Engineer: The target is guanylate kinase from leotiomyceta: MASELPTDRRPLVISGPSGVGKGTLFKLLFQRHPDTFTLSVSHTTRGPRAGEQDGVDYHYVTKDAFRDLIAHDGFVEHAQFGDNLYGTSKKTIADQTAKGKVVVLDIEMEGVKQVQKSDMDARYVFVAPPSADELERRLRGRGTESEASIQKRLTQAKVELAYAETGVHDKVIINEDLETAYKELEDFVYKA

The starting minibinder is: MTEEEKRLVEAAKKYGLSNPKFDRLAFKLGIEDDARIDRLVEQAKAEGYDFSKPNFFFFFDLF

The predicted pose of the binder on its target:
Amino acid sequence: MASELPTDRRPLVISGPSGVGKGTLFKLLFQRHPDTFTLSVSHTTRGPRAGEQDGVDYHYVTKDAFRDLIAHDGFVEHAQFGDNLYGTSKKTIADQTAKGKVVVLDIEMEGVKQVQKSDMDARYVFVAPPSADELERRLRGRGTESEASIQKRLTQAKVELAYAETGVHDKVIINEDLETAYKELEDFVYKA
Amino acid sequence: MTEEEKRLVEAAKKYGLSNPKFDRLAFKLGIEDDARIDRLVEQAKAEGYDFSKPNFFFFFDLF
């Protein structure tokens, strides 16, 4: 076969606290399956910065067009930061899926809640540390962050861990050993 | 660079400049002016950071 595709091609929604090693796991997935997965291209109402391309970096739209998409239930999640709107459109996900890709959504917990309430059928993976104490040791091990910054990240991580305990995810992967955690991820993604 | 500016440069390295997580952090830190962001990007390039890589790889290098 020219490419290896999972039988289940539904979008993957990934979450997990900062510092848990989520990015390393998904880097391995993308590296080992280079034509299978893609990140979604978001919509934004901000103007492009120099060198950004419409349809590549973002879908750049007016506020009126964005609000029309909201009114027609065109987003699986959206948020506002300052004067600008950001969102993940149903059409973008559908277009990328039609090209034979499994779309990966790396979005914050509030976006995950929106996707769960949407009509999109997705798979939810949570990457957890072995314990809260181990996450703290990993965050502190860099030695360069202020105590205030570390406490803020730990407080947010506790909120995310509590949300994961509500049973909303299809798979919880404890990232203690990277290759073991990666094997669990790969097995889940390719499960028939 | 201020501590806030350092955080934003690290976010640019981690997420890329065309990512809602970067844009959200820029808003939270009050660093939304394109000229200021451009200066920070140029400082990161002068320090050897390579922004030519696809943005999605940056999600996975910082954990």

Analyst: All structures and effects here are computed predictions, with no binding measured.

Engineer: What does Pro20Leu + Arg24Ala + Phe27Tyr do to the binder?

Analyst: It is disfavored by the calculation. Originally, Pro20 rests against target Tyr58 and Tyr86, Arg24 pairs with target Glu108, and both Arg24 and Phe27 touch target Phe81. The mutant cannot be placed reliably, and no single replacement can be blamed.

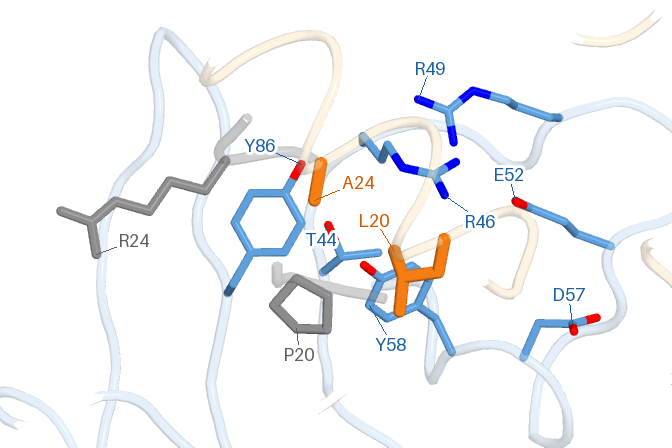
Pro20Leu + Arg24Ala overlaid on the earlier pose near target Tyr58 and Tyr86, with old side chains gray, new ones orange and target residues blue. In every panel, a dashed line is a polar contact in that particular model; the description keeps to bonds found in a majority of the models.

Engineer: And Lys14Asp + Asp23Asn + Asp61Glu?

Analyst: This is predicted to diminish binding, so the starting design remains the incumbent. The mutant's placement is uncertain. Of the original residues, only Asp23 is firmly engaged, forming salt bridges with target Arg46 and Arg49, so losing its charge is the likeliest cause.

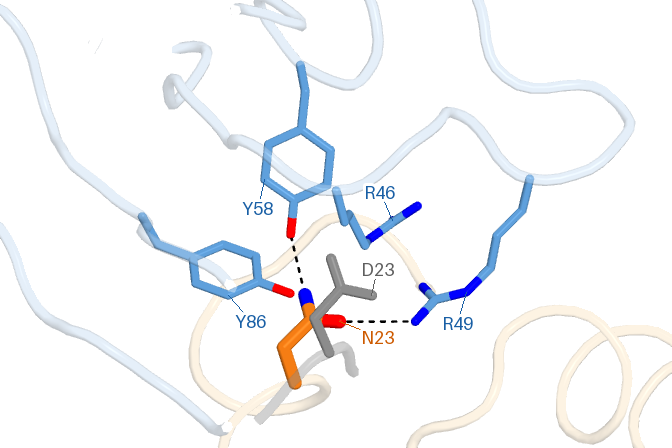
Asp23Asn beside target Arg46, Arg49, Tyr58 and Tyr86.

Engineer: What about Leu17Ala + Lys28Glu + Phe60Met?

Analyst: The modelled interface improves, and this becomes the incumbent. Binder Ile37 gains contact with target Arg49. However, position 17 loses its backbone hydrogen bonds to target Arg46 and Arg49, position 60 leaves target Lys27, and position 28 has no steady partner either way. The contacts don't readily explain the gain.

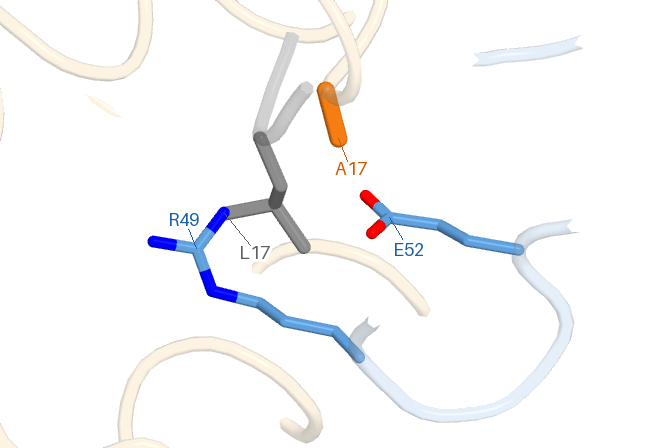
Leu17Ala near target Arg49 and Glu52.

Engineer: How does Ser18Asn fare?

Analyst: It is expected to be a weaker binder. Serine hydrogen-bonds to target Glu52 and fits against target Asp57 and Tyr58, whereas asparagine engages only Asp57. The small hydroxyl probably suits this spot better.

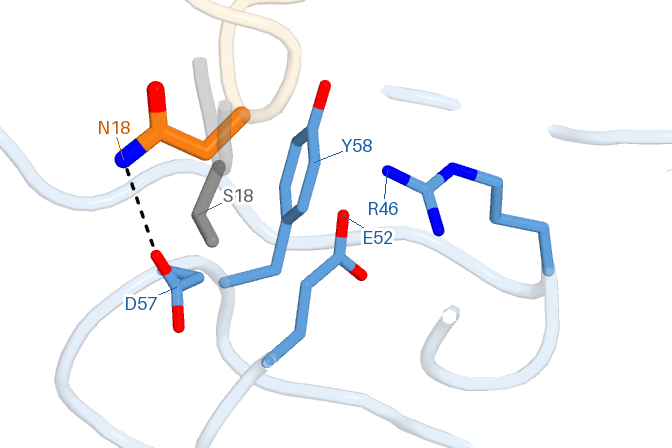
Ser18Asn among target Glu52, Asp57 and Tyr58.

Engineer: And Ser18Glu + Pro20Ser + Lys21Leu?

Analyst: The calculation strongly disfavors it and finds no dependable binding mode. Plausibly, glutamate repels target Glu52 and Asp57, serine cannot match proline's packing against the target tyrosines, and leucine forfeits lysine's salt bridge to target Asp106. Their shares can't be separated.

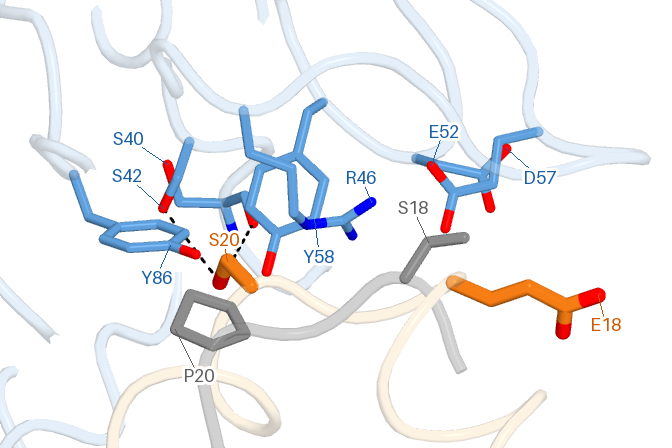
Ser18Glu + Pro20Ser near target Glu52, Asp57, Tyr58 and Tyr86.

Engineer: What happens with Asp23Arg?

Analyst: Predicted binding diminishes sharply, and the placement becomes unreliable. The replacement puts a positive charge where aspartate pairs with target Arg46 and Arg49, probably turning attraction into repulsion.

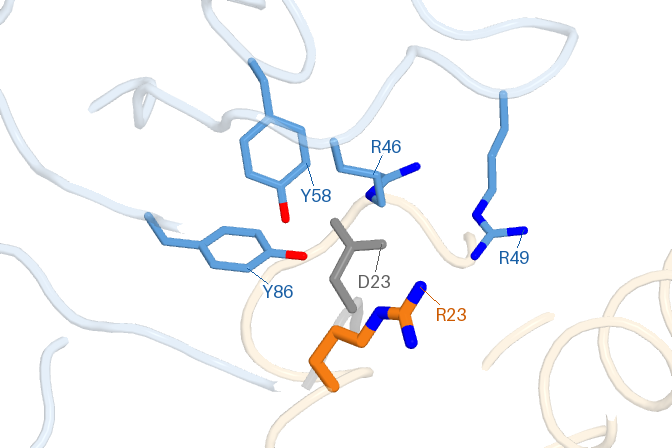
Asp23Arg beside target Arg46 and Arg49.

Engineer: And Asp23Asn alone?

Analyst: It is expected to be a much weaker binder, again without a trustworthy pose. Asparagine is about aspartate's size and can still hydrogen-bond, which suggests that the target's arginine pair needs the negative charge itself.

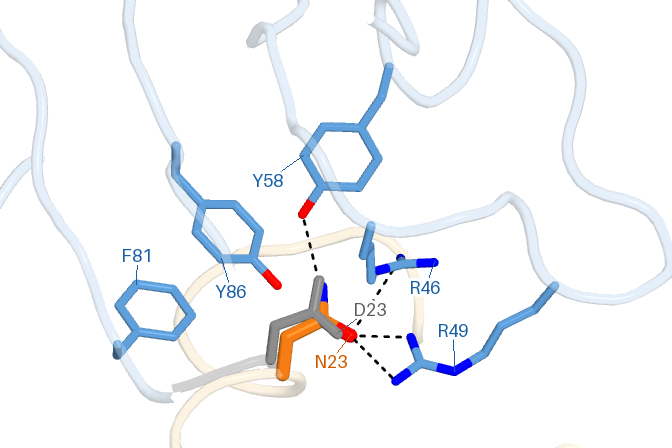
Asp23Asn among target Arg46, Arg49, Tyr58 and Tyr86.

Engineer: What does Arg24Ile do?

Analyst: The modelled interface deteriorates badly, leaving no clear binding mode. Arginine lies against target Phe81 and forms a salt bridge with target Glu108. Isoleucine is shorter, branched and neutral, so lost reach, lost charge or both may be responsible.

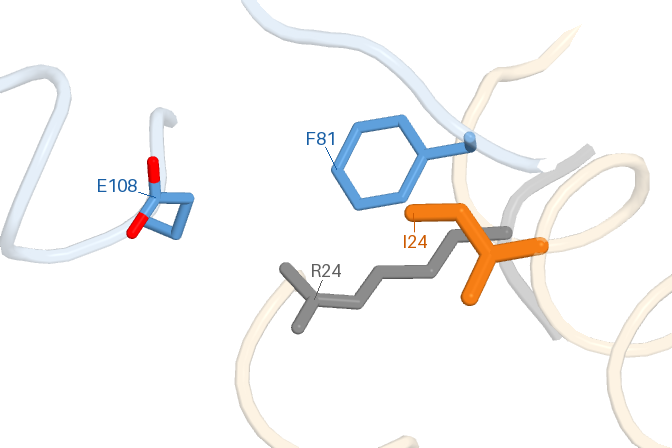
Arg24Ile near target Phe81 and Glu108.

Engineer: How about Phe22Leu + Asp61Asn?

Analyst: The pair is disfavored by the calculation. Phe22 grazes target Arg49, and Asp61 brushes target Gly19 and Lys22. Neither new residue holds a contact, and the binder shifts. Fresh contacts from binder Arg7 and Ser18 apparently don't compensate.

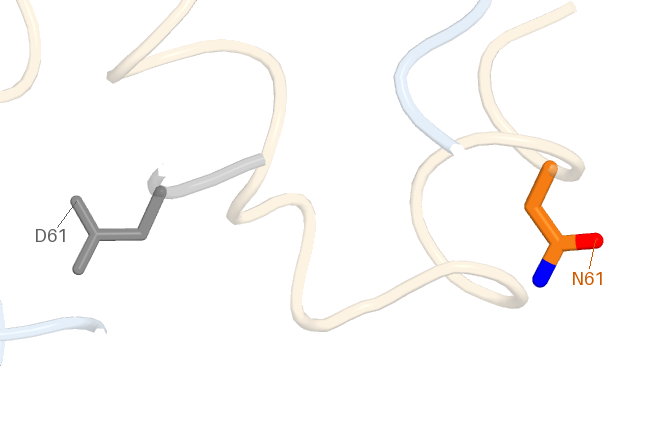
Asp61Asn with the old binder overlaid on the new pose and no target residue close enough to draw.

Engineer: And Arg7Gln?

Analyst: It is predicted to boost binding and is carried forward. Arginine's salt bridge with target Glu145 gives way to glutamine packing against the same residue, and the pose moves. The new seating may matter more than that charge pair, though the local contacts don't establish why.

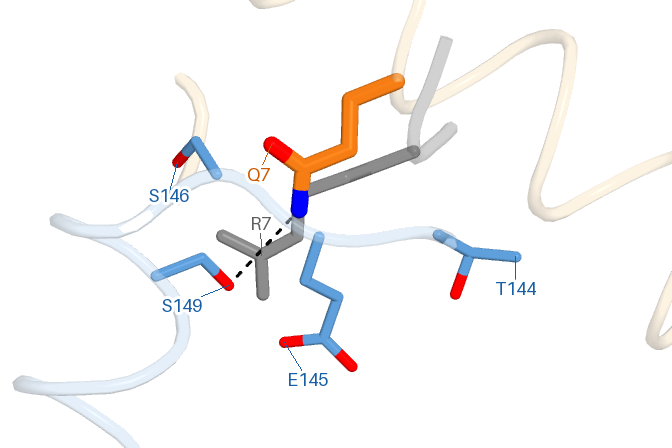
Arg7Gln near target Glu145 and Ser149, with the old binder overlaid on the new pose.

Engineer: What comes of Asn55Asp + Phe59Met?

Analyst: The calculation favors this mutant, making it the incumbent. Previously unengaged, position 55 now forms a salt bridge with target Lys27. Position 59 loses a faint contact with target Asp106, while binder Phe22 settles against target Arg49. The new charge pair is a plausible contributor, but it isn't tested alone.

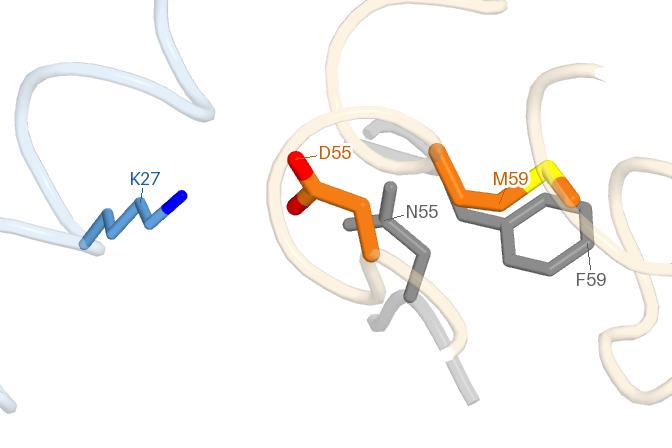
Asn55Asp + Phe59Met with target Lys27.

Engineer: And Lys13Ala + Asp34Asn + Phe56Pro?

Analyst: This is expected to be a stronger binder, and all three are kept. Position 34 trades a hydrogen bond with target Asn84 for bonds to target Arg49 and the Gly47 backbone. Position 13 stays unengaged, and position 56 leaves target Leu39. Elsewhere, binder Asp23 switches its hydrogen bond from target Tyr86 to Tyr58, and binder Asp38 loses a salt bridge to target Arg49. A better fit along that target loop may explain the gain, but the credit belongs to the set.

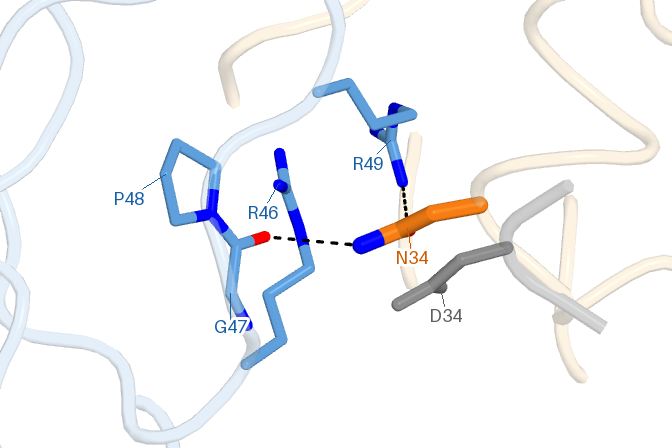
Asp34Asn beside target Gly47 and Arg49, with the old binder overlaid on the new pose.

Engineer: How does Lys14Thr + Phe22Leu compare?

Analyst: The modelled interface deteriorates. By now, Lys14 hydrogen-bonds to the backbone of target Arg142 and touches target Thr144, while Phe22 leans on target Arg49. Neither replacement keeps those contacts, probably because both are smaller.

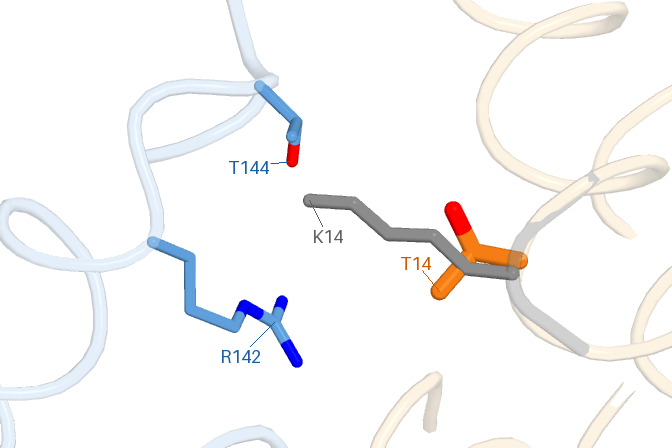
Lys14Thr near target Arg142 and Thr144.

Engineer: What about Glu10Ser + Asp23Glu?

Analyst: Predicted binding is essentially unchanged, so the incumbent stays. Glu23 preserves the salt bridges to both target arginines and the hydrogen bond to target Tyr58, consistent with charge mattering more than length. Position 10 loses a glancing contact with target Thr144, and binder Lys14 disengages.

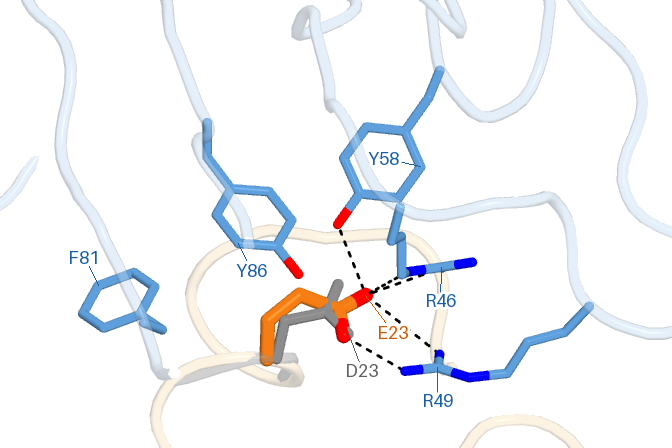
Asp23Glu among target Arg46, Arg49, Tyr58 and Tyr86.

Engineer: And Phe22Met + Asp23Glu + Asp61Gly?

Analyst: That is predicted to diminish binding greatly. Glu23 keeps its salt bridges, but Met22 loses contact with target Arg49. Gly61 retains its backbone bonds yet lacks the carboxylate that hydrogen-bonds to the backbone of target Gly21 and Lys22. Binder Gln7 and Lys14 also lose contacts. Since Glu23 is tolerated in the previous mutant, suspicion falls on positions 22 and 61.

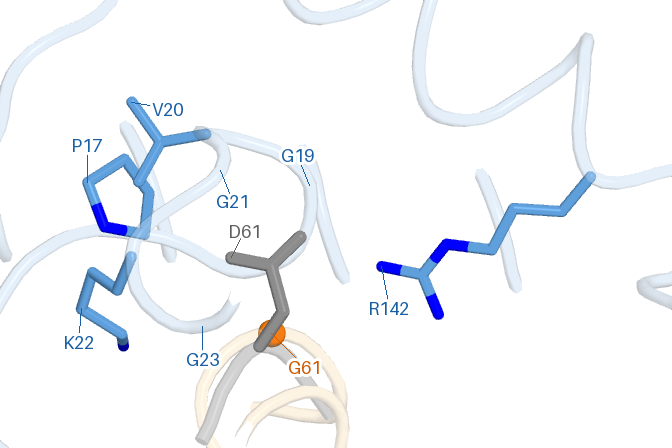
Asp61Gly beside target Gly19, Gly21, Lys22 and Arg142.

Engineer: Which design is best overall?

Analyst: The one carrying Arg7Gln + Lys13Ala + Leu17Ala + Lys28Glu + Asp34Asn + Asn55Asp + Phe56Pro + Phe59Met + Phe60Met. The calculation favors it far above the start and models its interface confidently.

Its sequence is: MTEEEKQLVEAAAKYGASNPKFDRLAFELGIEDNARIDRLVEQAKAEGYDFSKPDPFFMMDLF

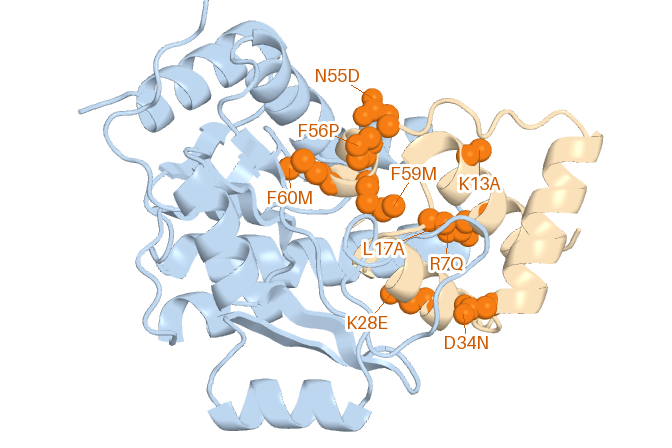
The final complex, with the target pale blue, the binder pale orange and side chains that differ from the start as orange spheres.

Engineer: What does this target want from a binder?

Analyst: The predictions most clearly favor a carboxylate at binder position 23, facing target Arg46 and Arg49, and arginine at 24 against target Phe81. Nearby, they prefer a small hydroxyl at 18 for target Glu52. Farther away, glutamine is favored over arginine at 7, beside target Glu145.

Grouped replacements give more tentative support to proline at 20 against the target tyrosines, phenylalanines at 22 and 27 for packing, and lysines at 14 and 21 reaching target Arg142 and Asp106, respectively. They also suggest asparagine at 34 along the target's Arg49 loop, aspartate at 55 for target Lys27, and aspartate at 61 for the target backbone at Gly21 and Lys22.

The predictions argue against neutralizing or reversing the charge at 23, putting a short hydrophobic side chain at 24, enlarging 18 and, less certainly, removing the ring at 22 or the carboxylate at 61.